A leucine lies midway along one of the target's helices, with a run of charged side chains to one side and a loop a few turns away on the other. It marks the centre of our site, on a MarR family transcriptional regulator from Hyphomonadaceae.

Here is the target: MPDTPPTQTFLQEFAVVTRKVRTLFDARVRKHEGMTQSRARLLLLLVRETRMTQGELATAMEVAGPTMARTIDSMEKAGLVAREVDVDDRRVRWVTLTDTAKKQARKVLDLSLTLQADVLKGISSEDIATTRRVLAAMIENVGEAEA

And here is our starting design, a minibinder of 63 residues in three helices: NKFAEALRRLRRIARRMARQGGGSDESEEDYDEMLKALYAMAQGEADDEDVLELLREKEEKYA

This is the structural model for those sequences.
Amino acid sequence: MPDTPPTQTFLQEFAVVTRKVRTLFDARVRKHEGMTQSRARLLLLLVRETRMTQGELATAMEVAGPTMARTIDSMEKAGLVAREVDVDDRRVRWVTLTDTAKKQARKVLDLSLTLQADVLKGISSEDIATTRRVLAAMIENVGEAEA
Amino acid sequence: NKFAEALRRLRRIARRMARQGGGSDESEEDYDEMLKALYAMAQGEADDEDVLELLREKEEKYA
């Protein structure tokens, strides 16, 4: 074994970048009154979808169900989301954005787009496209390894 | 890169909307359309040139 560690492995580099990007996003979110990290991430998920179940949100946010329920409760109190019980399975709860959430959703989208531009500054479109292709291949390989 | 150009253009259009009395239903719908297009572009789910063309159309509309 050489005690001189090699440079970070390829996967360790991705982990570092991901953490640094997340930290920067969170710092910018904290500058906006009334906006938490959990709220911002949940708004981004719901902007894309008409609705999501509480379970789908918990999975996407990688948090336990009770933690997700508390975030949704807070947002419902703020008038940002509405909750509906599924008519066929009362254990299923649907979550949707309200019209009141529109302004906060726009702010979060702007923060996300600005973060994108800042993190990718000076990186060519060609390199970004190549990186996306590599990341997609890696995701596919992980899925195959899990099978 | 093209994403940075698209974002700069969106911000220019937003400033023009504000000068023209932004906040109408039409101007808000146009802004939402542009934001979603840029978000799709950022996700690699939209053609860069289609997004830039949309932004050119909106820039002309609010010139």
């Amino acid at each position: 074994m050489p005690d001189t560690p090699p440079t970070q492995t390829f996967l360790q580099e991705f982990a570092v970048v991901t953490r640094k990007v997340r930290t920067l996003f969170d710092a910018r979110v904290r500058k906006h009154e009334g906006m938490t990290q959990s709220r911002a991430r949940l708004l981004l998920l719901l902007v894309r979808e008409t609705r999501m179940t509480q379970g789908e949100l918990a999975t996407a946010m990688e948090v336990a169900g009770p933690t997700m329920a508390r975030t949704i409760d807070s947002m419902e109190k703020a008038g940002l989301v509405a909750r509906e019980v599924d008519v066929d399975d009362r254990r299923v709860r649907w979550v949707t954005l309200t019209d009141t959430a529109k302004k906060q959703a726009r702010k979060v989208l702007d923060l996300s787009l600005t973060l994108q531009a800042d993190v990718l500054k000076g990186i060519s479109s060609e390199d970004i496209a190549t990186t996306r292709r590599v990341l997609a291949a890696m995701i596919e390989n992980v899925g195959e390894a899990e099978a | 890169n093209k994403f940075a150009e698209a974002l700069r253009r969106l911000r220019r259009i937003a400033r023009r909307m504000a000068r023209q009395g932004g906040g109408s239903d039409e101007s808000e719908e146009d802004y939402d359309e542009m934001l979603k297009a840029l978000y799709a572009m950022a996700q690699g789910e939209a053609d860069d040139e289609d997004v830039l063309e949309l932004l050119r159309e909106k820039e002309e509309k609010y010139a």

Every structure and binding effect that follows is a prediction, and nothing has been measured.

That leucine is the target's L113, and the binder surrounds it with F3 and L7 from helix 1 and L38 and Y39 from helix 2. Farther out, the binder's E28 and D32 form salt bridges with target R106, and its E45 forms one with target R48. Each trial starts from the best design so far and is compared with it.

## Trial 1: L7K and L38I

We begin with L7K in helix 1 and L38I in helix 2. Computed binding goes down. Both leucines originally rest against target L113, and the variant has no reliable pose to inspect. Lysine brings a charge to a greasy patch, while isoleucine branches closer to the backbone, so either could disturb the fit.

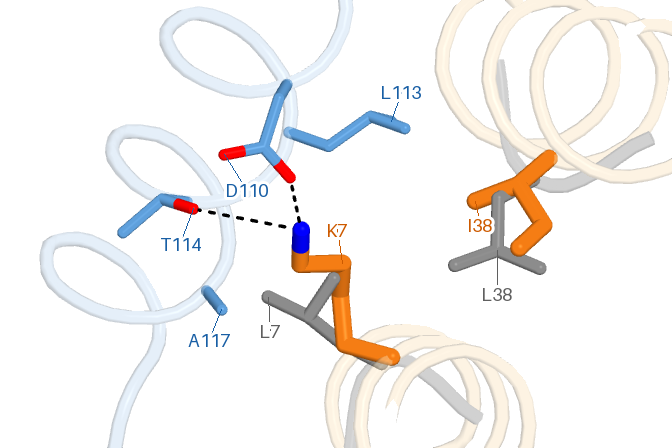
L7K and L38I, with old side chains in gray, new ones in orange, and target D110, L113, T114 and A117 in blue. Each close-up shows one of several predicted models, with close polar atoms joined by dashes; the discussion ignores those that don't recur across predictions.

## Trial 2: A42L

With A42L, near the end of helix 2, computed binding goes down. The alanine nestles against target Q116, and its backbone hydrogen bonds to target Q116 and R132. The leucine variant cannot be placed with confidence, but a backbone this close to the target probably leaves little room for a larger side chain.

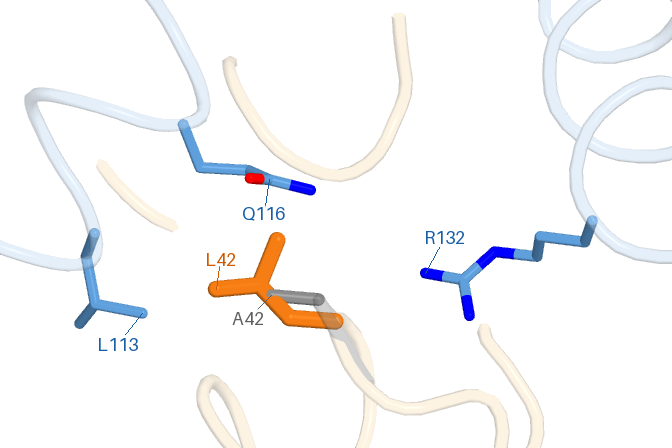
A42L beside target L113, Q116 and R132.

## Trial 3: G44A

G44A adds a methyl group to the loop after helix 2, and computed binding goes down sharply. The glycine only grazes target R132, and the variant's pose is uncertain, so contacts do not explain the loss. Glycine can adopt backbone angles that strain other residues, and this turn may depend on that.

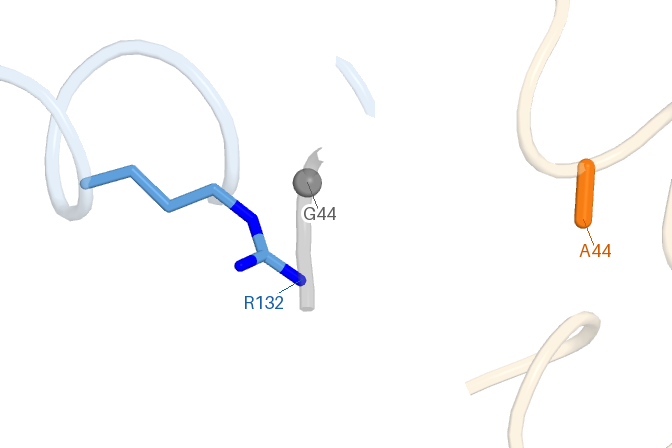
G44A near target R132, with the variant laid onto the earlier design's pose.

## Trial 4: N1Q, F3S, L7V and L38V

Now N1Q, F3S, L7V and L38V arrive together, and computed binding goes down. At the binder's tip, N1 hydrogen bonds to the backbone of target L120 and I123. Binder F3 covers target L113, Q116 and A117, and both leucines touch L113. No dependable pose emerges. Shrinking so much of the hydrophobic surface is a plausible cause, though we cannot blame any one substitution.

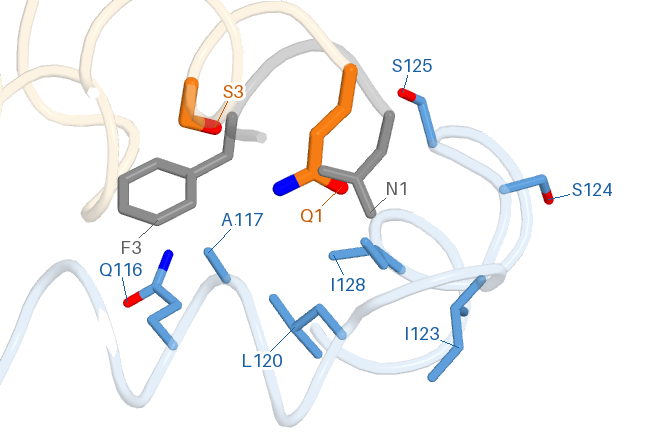
N1Q and F3S with target Q116, A117, L120, I123 and their neighbours.

## Trial 5: R11N

Computed binding goes down with R11N in helix 1. The arginine reaches across to hydrogen bond with target T114. Asparagine can also make hydrogen bonds, but it is shorter and uncharged. Without a trustworthy pose, we can only infer that reach or charge matters here.

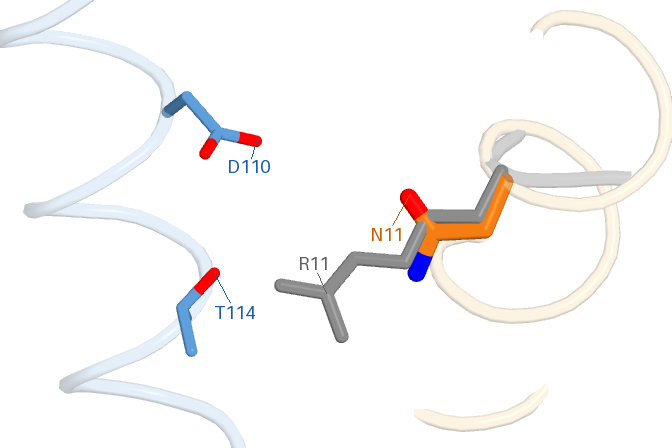
R11N opposite target D110 and T114.

## Trial 6: Q43L

Q43L, at the end of helix 2, leaves computed binding about the same. Leucine leans on target R48 as glutamine does, although the backbone hydrogen bond to target R132 disappears, as does the contact between binder Y39 and target L44. Covering R48 apparently does not require an amide. With no gain, we keep the starting design.

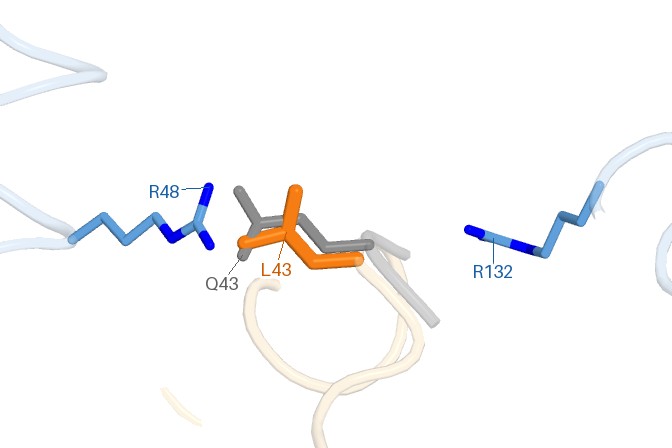
Q43L with target R48 and R132.

## Trial 7: E28K

E28K reverses a charge in helix 2, and computed binding holds roughly steady. The salt bridge to target R106 is lost, with the lysine hardly meeting that residue. Elsewhere, binder N1 gains contact with target S125 and binder D32 settles against R106, while A42 and Q43 give up some contact. These shifts may cancel, or the salt bridge may simply be worth little. The substitution is not kept.

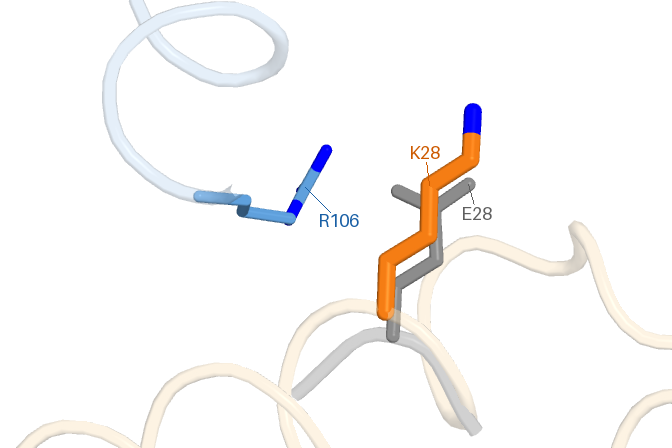
E28K next to target R106.

## Trial 8: Y39M and Q43V

When Y39M is paired with Q43V in helix 2, computed binding goes down. The tyrosine spans target L44, R48, L109 and L113, and the glutamine meets target R48 and R132. The new contacts are unknown because the pose is unreliable. Flexible methionine may be a poor stand-in for a broad ring, and valine is less comfortable in a helix.

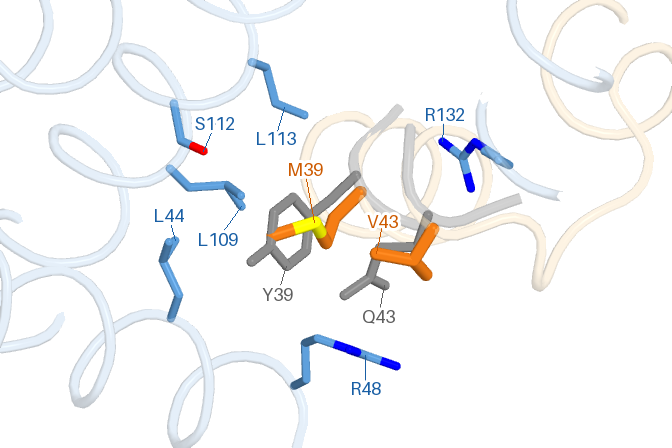
Y39M and Q43V among target L44, R48, L109, L113 and R132.

## Trial 9: K2M and R11P

Next come K2M and R11P, both in helix 1. Computed binding goes down a long way, and no convincing pose is found. K2 only brushes target S125, whereas R11 hydrogen bonds to target T114. Proline cannot supply that bond and tends to break helices, making it the likelier culprit, though the pair is not separated.

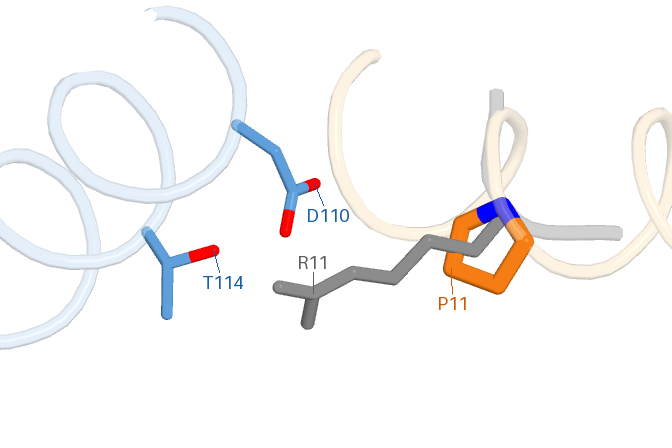
R11P facing target D110 and T114.

## Trial 10: E28L and D32E

After E28L and D32E in helix 2, computed binding is essentially unchanged. Both positions trade their salt bridges with target R106 for simple packing against it. Binder L35 picks up target D110, while N1 and Q43 lose some of their hold. Arginine has a long hydrocarbon stem, and lying along it may serve about as well as pairing with its charge. We stay with the starting design.

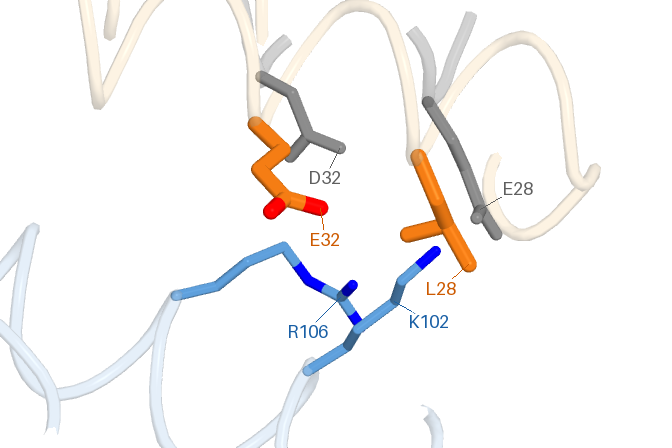
E28L and D32E alongside target K102 and R106.

## Trial 11: A42R

With A42R in helix 2, computed binding goes down steeply. The alanine sits close against target Q116 and R132, and the arginine variant finds no clear placement. As with leucine, crowding is a reasonable explanation, perhaps made worse by a positive charge beside R132.

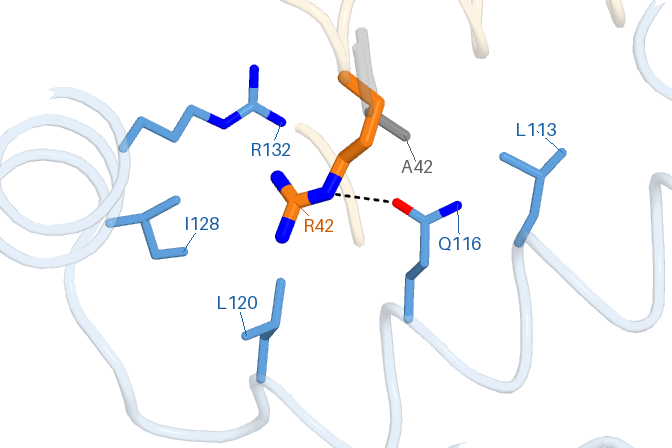
A42R amid target L113, Q116, L120, I128 and R132.

## Trial 12: R11K and Q43N

R11K in helix 1 comes with Q43N in helix 2, and computed binding goes up. Position 11 switches from a hydrogen bond with target T114 to a salt bridge with target D110. N43 still touches target R48 but lacks the backbone bond to R132, and binder A42 no longer rests on target Q116. The new charge pair is an appealing explanation, although either substitution could contribute. Both enter the best design so far.

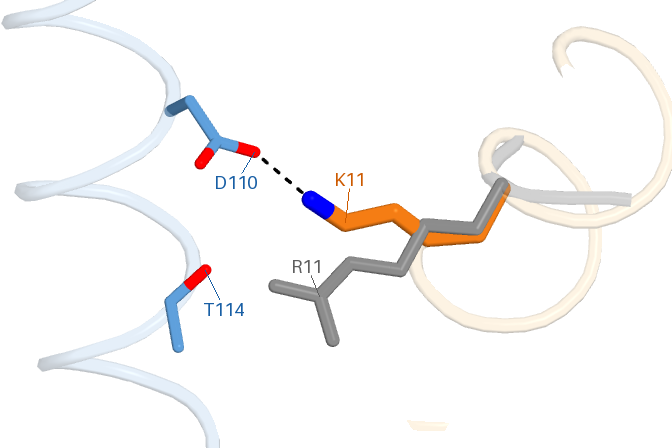
R11K with target D110 and T114.

## Trial 13: E26P and Y39L

Computed binding goes down when helix 2 takes E26P and Y39L. Position 26 has no lasting contact with the target in either form. In the best design so far, Y39 touches target V47, R48 and L109 and hydrogen bonds to the backbone of target L44. Leucine retains only R48 and L109. Tyrosine's length and hydroxyl seem useful, though the proline could also affect the helix. Neither is kept.

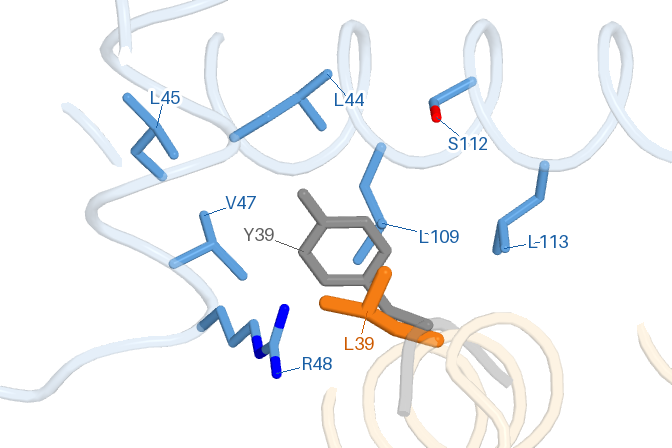
Y39L surrounded by target residues including L44, V47, R48 and L109.

## Trial 14: A4V, R16L, D32Y and K58Y

This trial combines A4V and R16L in helix 1, D32Y in helix 2 and K58Y in helix 3. Computed binding goes up. Before the change, D32 forms salt bridges with target K102 and R106. The tyrosine instead lies across target K102, A105, R106 and L109, a surface whose hydrocarbon parts should suit a ring.

V4 also gains a contact with target A117, binder E29 pairs with target K102, and binder K36 meets target V47. Positions 16 and 58 make no steady contact before or after. Y32 is the most visible change, but its share is not isolated. All four substitutions carry forward.

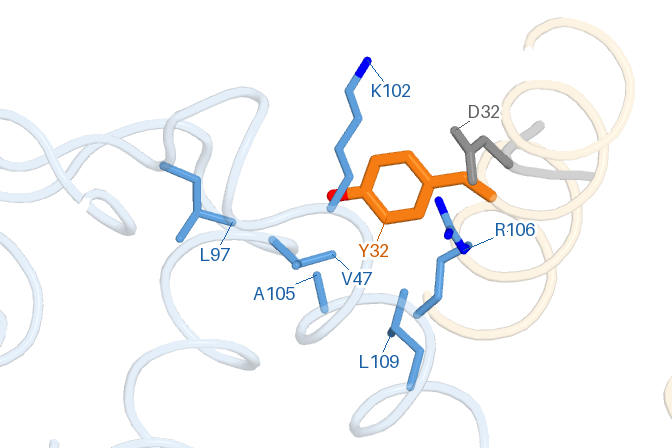
D32Y with target residues including K102, A105, R106 and L109.

## Trial 15: F3V and K36A

With F3V in helix 1 and K36A in helix 2, computed binding goes down heavily. Phenylalanine covers target L113, Q116 and A117, whereas valine scarcely reaches Q116. Lysine lies against target V47, whereas alanine merely skims V47 and L109. Binder N1 also loses its hold on target L120, I123 and S125, which suggests that the ring helps seat the binder's tip. Both substitutions may cost something, and both are dropped.

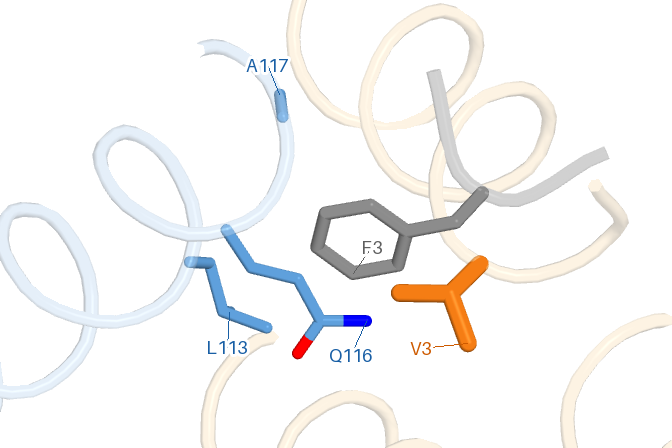
F3V beside target L113, Q116 and A117.

## Trial 16: L7Y

L7Y puts a ring into helix 1, and computed binding goes up. Where leucine touches only target L113, tyrosine extends over L113, T114 and A117 and hydrogen bonds to T114. Elsewhere, binder Y31 gains a hydrogen bond to target D110, binder Y39 regains one to the backbone of target L44, and binder L35 reaches L113, although V4 lets go of A117.

Here the gain belongs to a single substitution, which we keep. Tyrosine probably suits this spot because it preserves the hydrophobic contact while reaching a polar neighbour.

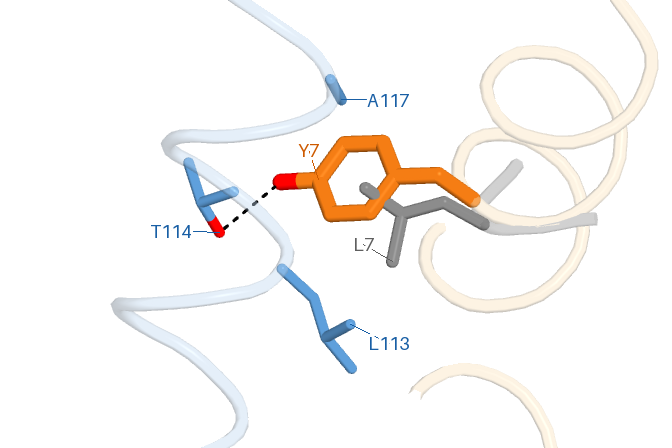
L7Y opposite target L113, T114 and A117.

## Trial 17: M41A and E45D

M41A in helix 2 is joined by E45D in the following loop. Computed binding goes up, and both are retained. Neither residue at position 41 makes steady contact with the target. The shorter aspartate keeps the salt bridge to target R48 but no longer lies against it. Meanwhile, binder N43 gains a backbone hydrogen bond to R48, and binder Y31 gains packing on target R106. The shorter acid may let R48 settle more favorably, though an indirect effect of M41A remains possible.

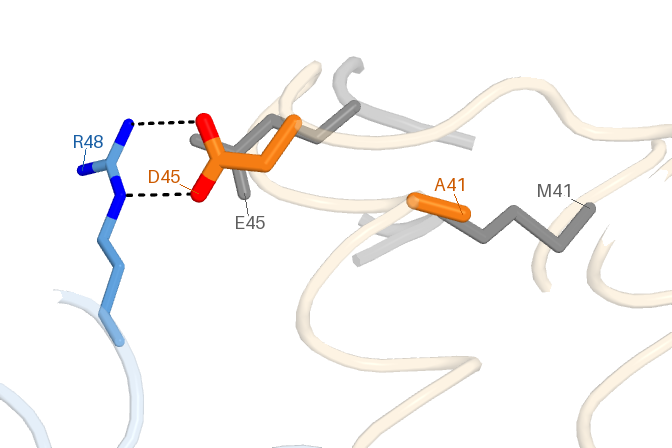
E45D and M41A with target R48.

## What the target wants

That last design is the best overall. Its computed binding is far above that of the starting design, and its interface is predicted with confidence. It carries A4V, L7Y, R11K, R16L, D32Y, M41A, Q43N, E45D and K58Y.

Here is its sequence: NKFVEAYRRLKRIARLMARQGGGSDESEEDYYEMLKALYAAANGDADDEDVLELLREYEEKYA

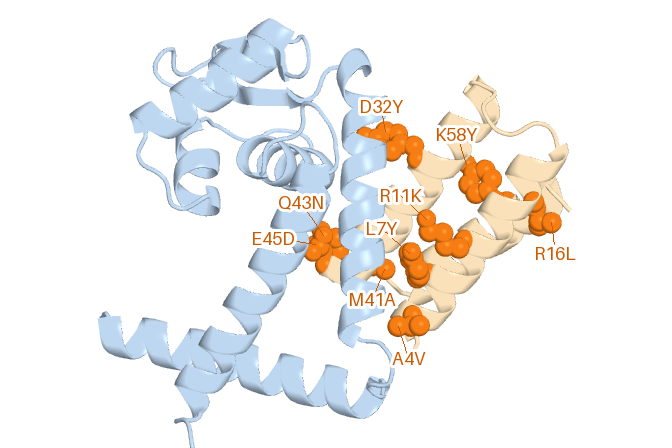
The whole final complex, with the target in pale blue, the binder in pale orange, and side chains that differ from the start as orange spheres.

The predictions favor broad hydrophobic cover around target L109 and L113, supplied by the binder's F3, Y7, Y32, L35, L38 and Y39. Tyrosine fits where a ring can pack and a hydrogen bond is also available, as at positions 7 and 39. The evidence is cleanest at position 7, since the other rings change only in combination.

Around that core, the favored design is polar and complementary. Binder N1 holds the backbone of target L120 and I123, while binder K11, E29 and D45 pair with target D110, K102 and R48, respectively. Binder positions 28 and 43 are more forgiving, and target R106 appears to accept packing in place of a salt bridge.

Finally, the predictions favor keeping the end of helix 2 compact, with alanine at 42 and glycine at 44. They argue against bulk at that turn and against asparagine at 11. Less directly, they also warn against proline within helix 1, a charge beside target L113, and smaller side chains in place of the binder's rings at 3 and 39.